# Reading a nanobody interface, substitution by substitution

The target is the expansin-like EG45 domain-containing protein from Platanthera zijinensis.

Target sequence: MRAASACFGFEDKGVALISLSDKLWDGGKACGSRYFLNCKRGNNDCTEHVGSTAGIVAMVVDNCGDCGGAAMLLSEEVFIGLGKLEVGTVLVSYQRSI

Starting nanobody, numbered sequentially along the chain: EVQLVESGGGLVQAGGFLRLSCELRGSSLSTATMAWFRQAPGKEREFVAGMLVSTTYAEFVKGRFTISRDNAKSTVYLQMSSLKPEDTAIYFCARSRYYTNFFSPKQSYYWGRGTQVTVSS

Structure prediction before any mutation:
Amino acid sequence: MRAASACFGFEDKGVALISLSDKLWDGGKACGSRYFLNCKRGNNDCTEHVGSTAGIVAMVVDNCGDCGGAAMLLSEEVFIGLGKLEVGTVLVSYQRSI
Amino acid sequence: EVQLVESGGGLVQAGGFLRLSCELRGSSLSTATMAWFRQAPGKEREFVAGMLVSTTYAEFVKGRFTISRDNAKSTVYLQMSSLKPEDTAIYFCARSRYYTNFFSPKQSYYWGRGTQVTVSS
């Protein structure tokens, strides 16, 4: 079965996807927005990007409410682009990009 | 296409045990965020157990249920013991769209069709 997103239902928006906490959700106006995400040093080892600056662009497709205290949830592909899966969390800086 | 196939449900007496299986097809299990949910008639779907780096359990099943995986078989298990009549429900396997230990039934998941567990007194 396909997963439905809050923003786009069953539309396929690729794999670089995020779900925002209520504080960032902006009442749904955040749907389709892109965020530039960078790994910050912490308990996770930041993923190195060959030939580029550290960072990844992801699209908002969902809302996770309080998200268990996190600012956002990241798809697996976004997470791997930022840190090690084995750690389970990654500290990030984020900016809404143009 | 991602598919989830649950099995292992059935009728069992109170105090008994069952092992549910969920085969993940069309996606790699080894890095997947997997969960079990359940739904009793007339109730909302509720979280039971989840697996990412570590396991997470709903309080009402702690000490009685264990989630595990076998990556070679692309299968997630829910081992249930000390079963009670209130555990009677359809049990659903779910794969999260997100890599997270936050398991809300309202998030985006790929869902299985469910397997019925009935616990008689």
């Amino acid at each position: 079965m396909r997963a439905a997103s809050a923003c786009f239902g069953f539309e396929d928006k690729g794999v670089a996807l995020i779900s925002l906490s209520d504080k960032l959700w902006d009442g749904g106006k955040a749907c389709g927005s892109r965020y530039f995400l960078n790994c910050k040093r912490g308990n996770n080892d930041c993923t190195e990007h060959v030939g580029s600056t550290a960072g990844i662009v992801a699209m908002v497709v969902d809302n996770c409410g309080d998200c268990g205290g996190a600012a956002m949830l990241l798809s697996e592909e976004v997470f791997i682009g930022l840190g090690k899966l084995e750690v389970g969390t990654v500290l990030v800086s984020y900016q809404r990009s143009i | 296409e991602v598919q989830l196939v649950e099995s292992g449900g059935g009728l069992v007496q109170a105090g008994g045990f069952l092992r549910l299986s969920c085969e993940l097809r069309g996606s790699s299990l080894s890095t997947a965020t997997m969960a079990w949910f359940r739904q009793a008639p007339g109730k909302e779907r509720e979280f039971v157990a989840g697996m990412l780096v570590s396991t997470t359990y709903a309080e009402f099943v702690k000490g009685r249920f264990t989630i595990s995986r076998d990556n070679a078989k692309s299968t997630v298990y829910l081992q249930m013991s000390s079963l009670k009549p209130e555990d009677t429900a359809i049990y659903f396997c779910a794969r999260s769209r997100y890599y997270t230990n936050f398991f809300s039934p309202k998030q985006s998941y790929y869902w299985g069709r469910g397997t019925q567990v009935t616990v008689s007194s």

All structures and effects on binding described here come from computational prediction, not from laboratory measurement.

## 1. R95V+Y99D

Is binding to the target preserved in the R95V+Y99D variant? No, predicted binding is greatly reduced.

Both positions lie in the binder's CDR3 loop. R95 forms a salt bridge with target E76, while Y99 rests against target E76, F79 and L85 and hydrogen bonds to the backbones of L74 and L85. Valine removes the positive charge, and aspartate replaces a broad ring with an acid near E76, probably a poor match. The variant cannot be placed reliably on the target, so the starting design remains the current lead.

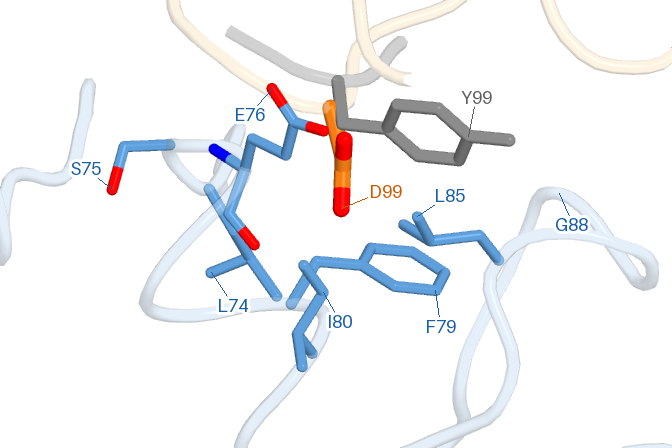
Y99D laid onto the starting pose, with the old side chain gray, the new one orange, and target residues including E76, F79 and L85 blue. Here and below, any dashes link polar atoms that lie close in one sampled model; some don't hold up in repeat predictions, and the text doesn't count them.

## 2. R97T+Y98G

Would you expect R97T+Y98G to destabilise the binder–target complex? Yes, the complex is predicted to be severely destabilised.

In CDR3, R97 hydrogen bonds to the backbone of target A3. Its neighbour Y98 nestles among target strand residues I18, S19, L73 and L74 and hydrogen bonds to D62. Glycine would leave that site empty and loosen the loop, which may explain why no convincing complex emerges, although R97T could contribute.

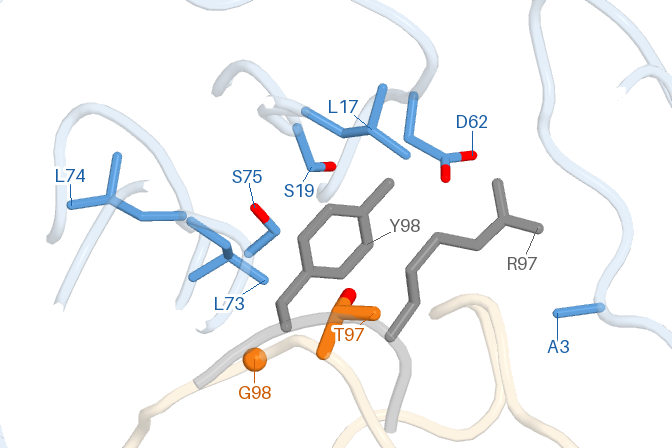
R97T+Y98G superimposed on the starting pose, near target A3, S19, D62 and L73.

## 3. Y98E+Y99L

Does Y98E+Y99L raise, lower or preserve binding to the target? It lowers predicted binding sharply.

The binder loses both adjacent tyrosines, and its position on the target becomes uncertain. Glutamate would bring a negative charge beside target D62 and the hydrophobic I18 and L73. Leucine stays hydrophobic but lacks the flat ring that lies against target F79 and L85.

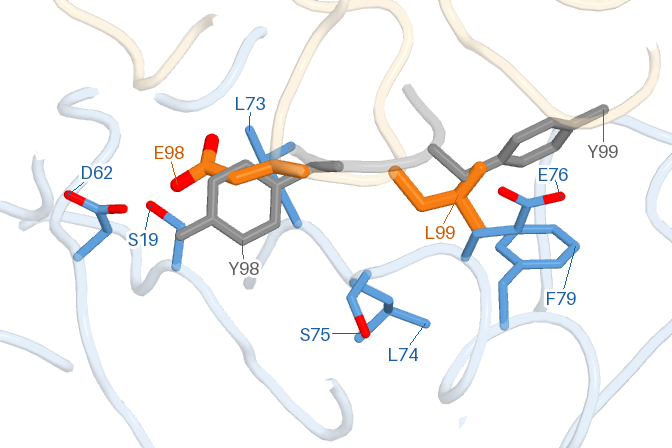
Y98E+Y99L laid onto the starting pose, beside target D62, L73, E76 and F79.

## 4. Q107N+Y109L

Suppose Q107N+Y109L were present. Would this nanobody become a poorer binder? No, it is predicted to be a better one, and it becomes the current lead.

In CDR3, N107 only grazes target C64 and L73, as glutamine does. L109, however, makes a backbone hydrogen bond with target A3, which the tyrosine hardly reaches. Framework W111 also pairs with the backbone of target M1, and binder R97 gains a salt bridge to target D62, though it now sits near the like charge of target R2.

In exchange, binder R95 loses its salt bridge to target E76, and binder R97 and F102 ease away from target A3 and L73, respectively. Better backbone pairing with the target's N-terminus may drive the gain, but neither substitution can be credited alone.

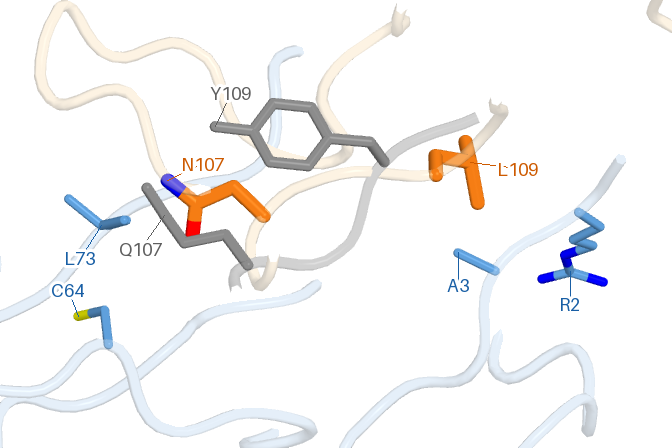
Q107N+Y109L with target R2, A3, C64 and L73.

## 5. Y98T+Y99F

Is Y98T+Y99F a neutral change as far as binding goes? No, it is predicted to be highly detrimental.

Phenylalanine keeps the ring at binder position 99 but has no hydroxyl to offer the target backbone. Threonine keeps a hydroxyl at 98 but is probably too short both to fill the site by target I18 and L73 and to reach D62. No dependable bound structure is available to show which loss matters more.

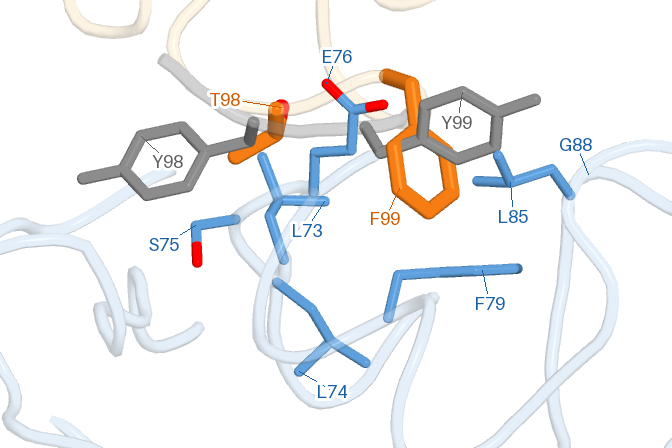
Y98T+Y99F overlaid on the current lead's pose, near target L73, L74, F79 and L85.

## 6. Y99R+F102L+Y110N

What does Y99R+F102L+Y110N do to target engagement? The prediction is much weaker engagement.

These CDR3 aromatics serve different patches: Y99 meets target F79 and L85, F102 covers the target loop at C67 and G68, and Y110 leans on target R2. Without their rings, the binder finds no well-defined placement. Lost packing across the interface is a plausible cause.

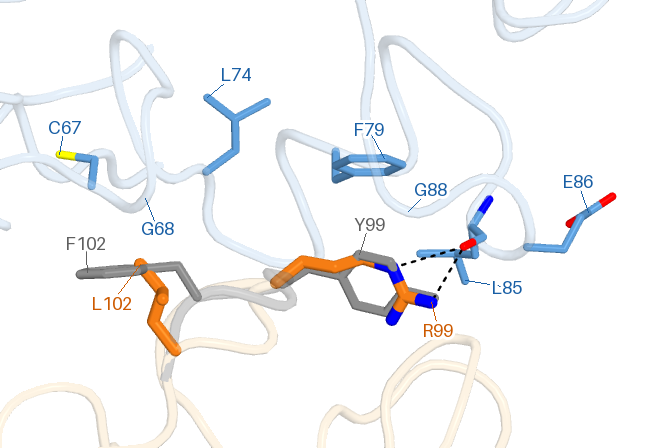
Y99R+F102L with target C67, G68, F79 and L85.

## 7. Y98F+F102Q

Does the Y98F+F102Q variant preserve binding? No, computed binding falls steeply.

Binder F98 occupies the tyrosine's site and also touches target L17 and V61, but cannot hydrogen bond to D62. Binder Q102 still meets target C67 and G68, now with a flexible polar side chain. Target E76 changes partners, from binder T31 to T33 and R95. With so much contact retained, the missing hydroxyl at 98 and ring at 102 are the likely costs.

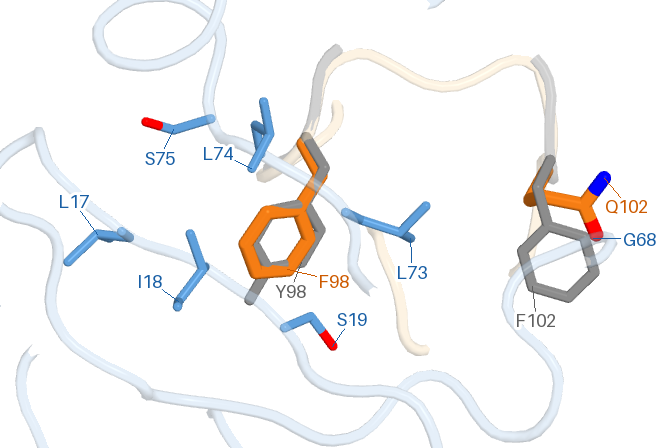
Y98F+F102Q among target L17, I18, G68 and L73.

## 8. Y98F+N101P

Would you expect Y98F+N101P to destabilise the complex? Yes, the modelled complex is less stable.

Again, binder F98 keeps the packing and gives up the hydrogen bond to target D62. In CDR3, N101 has no lasting contact, and proline there just brushes target G88, while binder V53 gains contact with target L85. The recurring loss suggests that the tyrosine hydroxyl matters, although proline could also constrain the loop unfavourably.

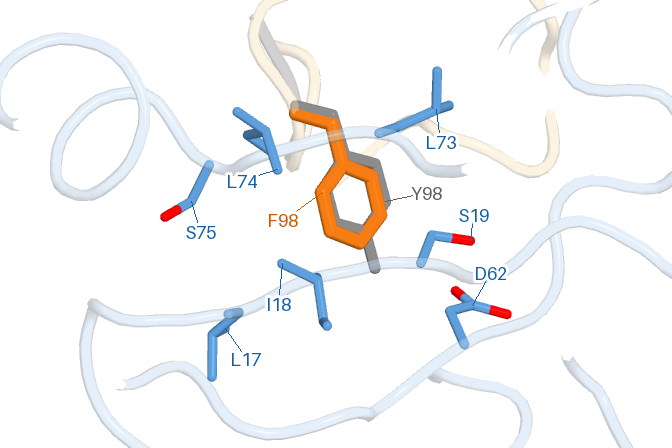
Y98F beside target L17, I18, S19, D62 and L73.

## 9. Y98L+L109M

Will Y98L+L109M raise, lower or preserve binding? It is predicted to lower it greatly.

No reliable bound arrangement appears. Binder L109 holds target A3 through its backbone, which methionine could in principle do too. Suspicion therefore falls more on leucine at 98, which offers neither a flat ring for the target's strands nor a hydrogen bond donor for D62.

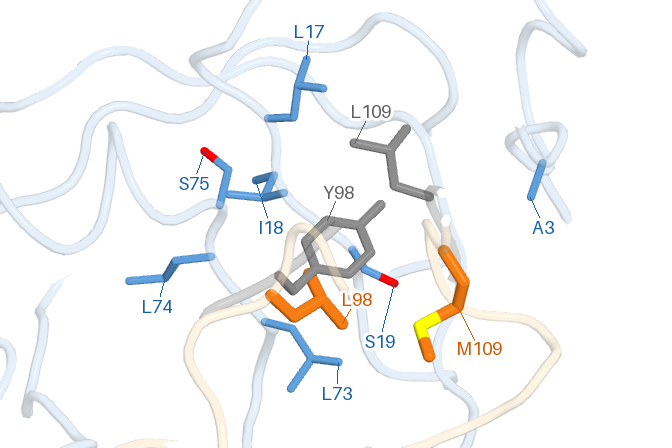
Y98L+L109M laid onto the current lead's pose, near target A3, I18, L73 and L74.

## 10. R97V+Y98S+N107L

Suppose the binder carried R97V+Y98S+N107L. Would it bind more poorly? Yes, far more poorly, according to the prediction.

Binder R97 and Y98 both engage target D62, by a salt bridge and a hydrogen bond. Valine has no charge, and serine lacks tyrosine's reach and bulk. These losses probably outweigh the change at the lightly engaged binder N107, but the complex is too uncertain to inspect.

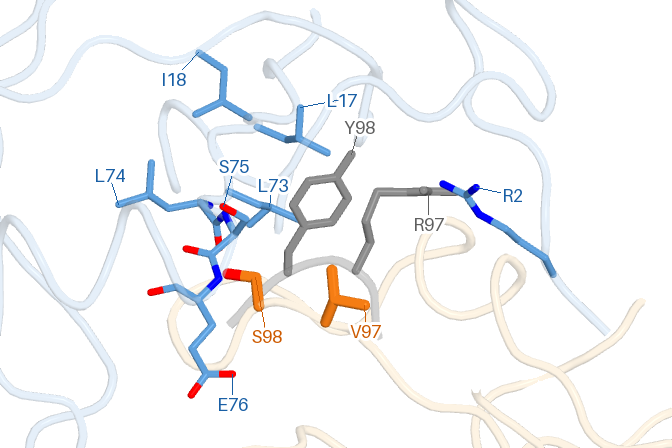
R97V+Y98S superimposed on the current lead's pose, with target R2, L17, I18 and L73.

## 11. R95K+K106Y+Y110V

Is R95K+K106Y+Y110V neutral for binding? No, its predicted effect is detrimental.

CDR3 position 95 loses its faint contact with target E76, as does 106 with target D62 and N63. Binder V110 touches target M1, R2 and A3, where tyrosine rests only on R2. The backbone bonds from binder L109 and W111 to that segment disappear, and the starting design's bonds through binder V2 and S108 return. This reversion may account for the setback.

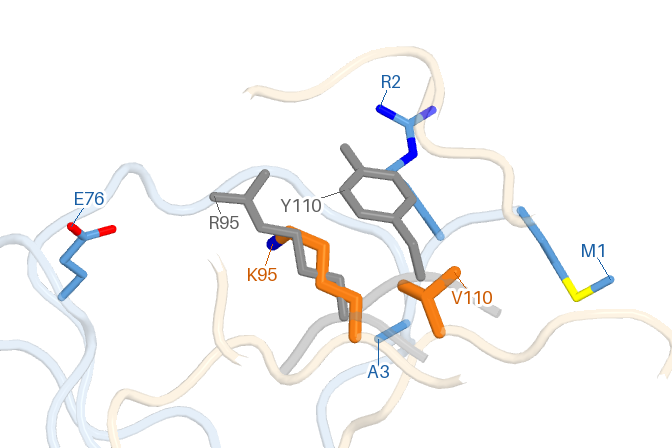
R95K+Y110V with target M1, R2, A3 and E76.

## 12. T31V+N107Y

What consequence would you predict for T31V+N107Y? Modelled engagement is much weaker.

In CDR1, T31 hydrogen bonds to target E76 and sits against L85, whereas valine scarcely reaches either. Binder Y107 gains packing against target C64 and L73 and a hydrogen bond to the C64 backbone. Binder R95 and R97 also gain polar contacts, while F102 loses target C67. With gains offsetting losses, the contacts do not readily explain so large a drop.

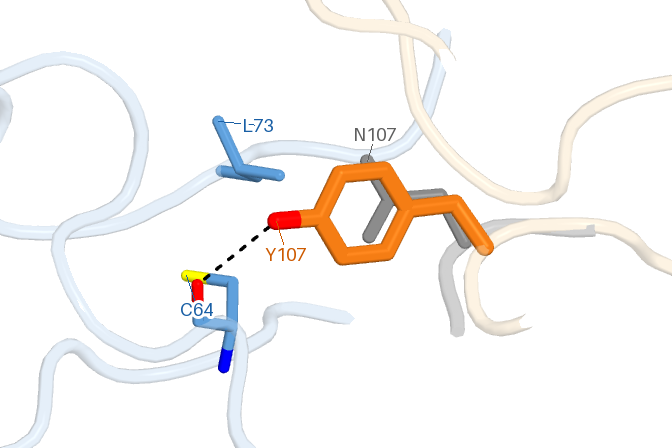
N107Y next to target C64 and L73.

## 13. F102Y+S108A

Is binding preserved with F102Y+S108A? It is predicted to be preserved and improved, making this design the current lead.

Binder Y102 keeps the ring against target C67 and G68 and adds a hydrogen bond to D66, whose carboxylate suits a hydroxyl donor. Binder position 108 only skims target A3, before and after. The new bond is the likelier source of the gain, though the substitutions are not tested separately.

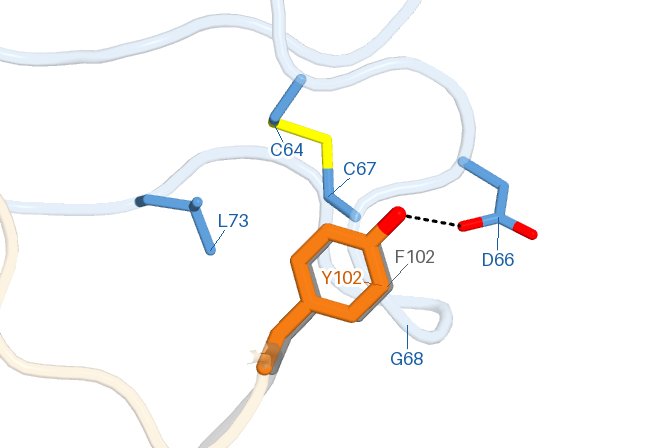
F102Y beside target D66, C67 and G68.

## 14. Y98R+K106H

Should Y98R+K106H destabilise the complex? Yes, strong destabilisation is predicted.

Arginine at binder position 98 could conceivably pair with target D62, but it would put a flexible, charged group where the tyrosine ring meets target I18, L73 and L74. Binder K106 has only marginal contact with target D62 and N63 to lose. The variant has no trustworthy docked position, suggesting that an opposite charge is no substitute for the ring's fit.

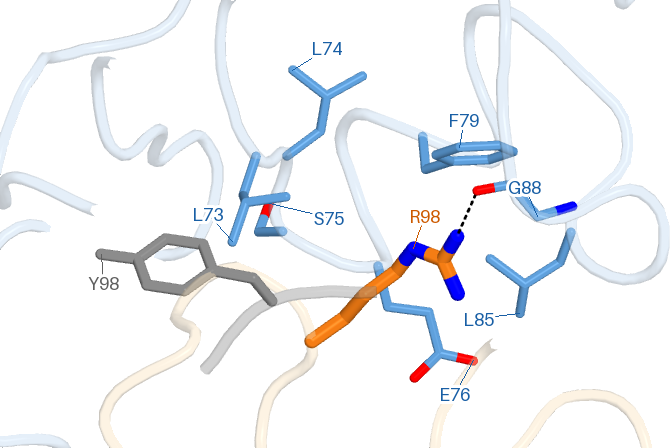
Y98R with target L73, L74, E76 and F79.

## 15. L52I+V53M+T55A

Does L52I+V53M+T55A raise, lower or preserve binding? It raises predicted binding, and this design takes over as the current lead.

These substitutions sit in CDR2. M53 lies against target L85 and E86, as valine does, and binder I52 picks up a glancing contact with target G88. Position 55 makes no persistent contact either way. The longer, pliable methionine may fit this helical patch better, but the contacts change too little to establish a cause.

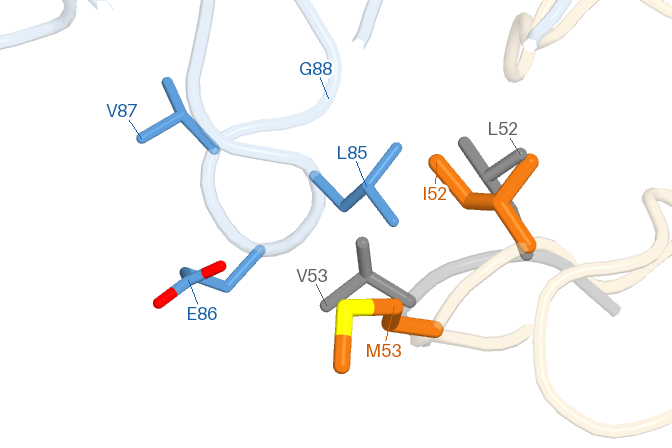
L52I+V53M near target L85, E86, V87 and G88.

## 16. Y98S+T100I

With Y98S+T100I in place, would the nanobody be a poorer binder? Yes, it is expected to be a far poorer one.

In CDR3, T100 rests on target L73, a reasonable partner for isoleucine as well. Serine at binder position 98, however, would vacate most of the space the tyrosine fills. That is the more probable reason why no clear binding mode is found.

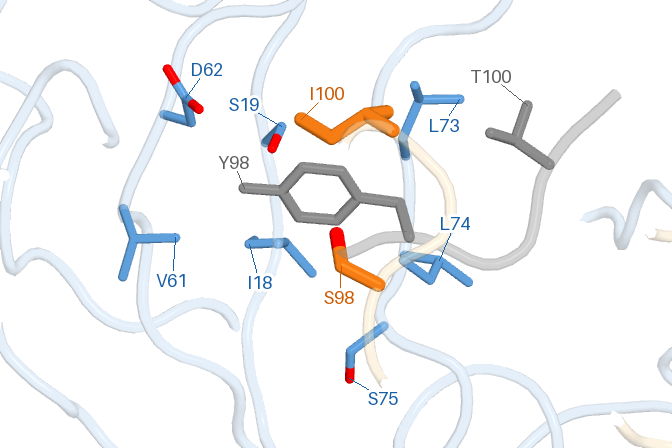
Y98S+T100I among target I18, S19, D62 and L73.

## 17. T31H+A108V

Is T31H+A108V a neutral change for binding? Yes, it is predicted to be about neutral, and the current lead stays unchanged.

Binder H31 retains the contact with target L85 but drops threonine's hydrogen bond to E76. Binder V108, like alanine, hardly meets target A3. The bond from position 31 thus appears dispensable here, so its loss alone is unlikely to explain design 12.

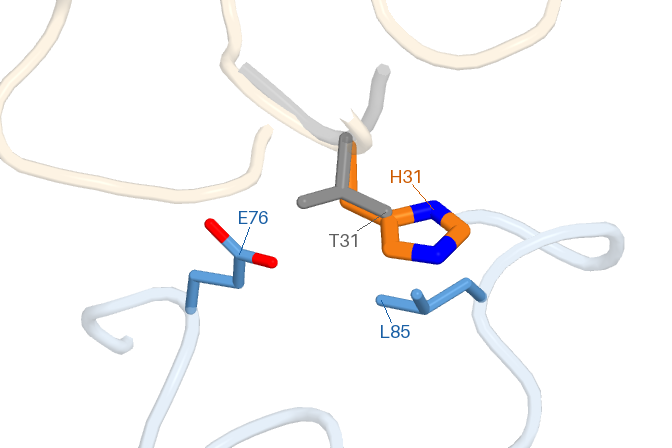
T31H beside target E76 and L85.

## 18. I52V+R97K+Y98T

How would I52V+R97K+Y98T affect target engagement? Engagement is predicted to weaken greatly.

Binder I52 has only a light touch on target G88 at stake. Lysine at 97 keeps the charge that pairs with target D62, though with different geometry. Threonine at 98 is the most drastic change, removing the ring from the target's strands, and probably contributes most to the lack of a settled complex.

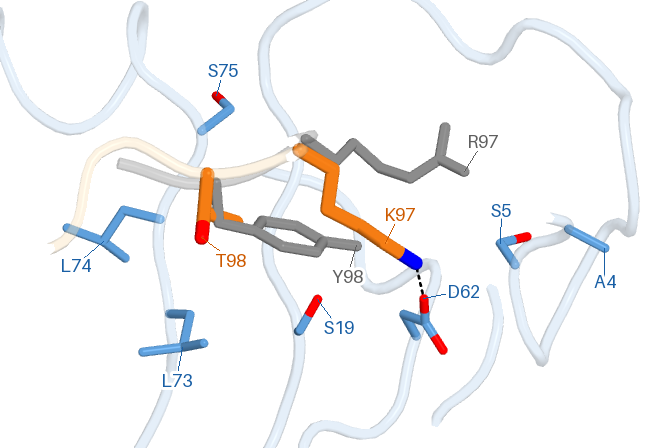
R97K+Y98T with target S5, S19, D62 and L73.

## What this target wants from a binder

Design 15 is the best overall, carrying L52I+V53M+T55A+F102Y+Q107N+S108A+Y109L. Its interface is modelled with confidence, and it is predicted to bind far better than the starting nanobody.

Final sequence: EVQLVESGGGLVQAGGFLRLSCELRGSSLSTATMAWFRQAPGKEREFVAGMIMSATYAEFVKGRFTISRDNAKSTVYLQMSSLKPEDTAIYFCARSRYYTNYFSPKNALYWGRGTQVTVSS

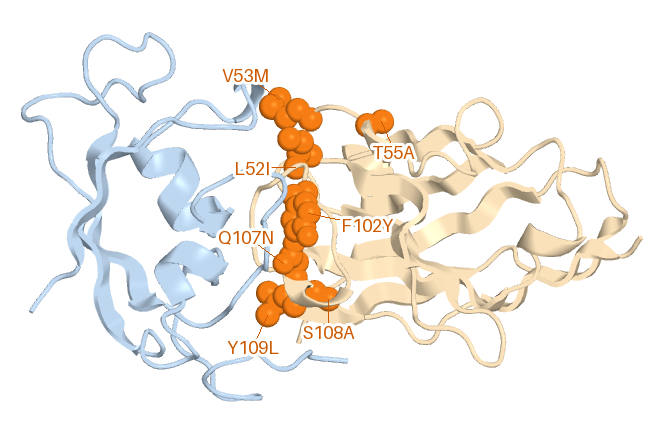
The final complex, with the target pale blue, the binder pale orange, and side chains that differ from the start as orange spheres.

The predictions favour an interface centred on CDR3, with tyrosines at 98 and 99. Y98 supplies a ring for target I18, S19, L73 and L74 and a hydroxyl for D62. Y99 covers target E76, F79 and L85 and bonds to the nearby backbone. Every design replacing either fares worse, although each carries other substitutions too.

Around this core, the favoured binder has arginine at 97 for target D62, threonine at 100 against target L73, and an aromatic at 102 over target C67 and G68. Tyrosine appears suitable there, though its bond to target D66 is absent from the final model. Binder L109 and W111 pair with the backbone of the target's N-terminus, with Y110 against target R2. At the helical patch, methionine at 53 and threonine or histidine at 31 keep contact with target L85.

The predictions disfavour small, aliphatic or charged replacements for the central tyrosines, and even phenylalanine at 98 seems to fall short. They also argue against disturbing the N-terminal pairing, or trusting a new contact without weighing what is lost elsewhere.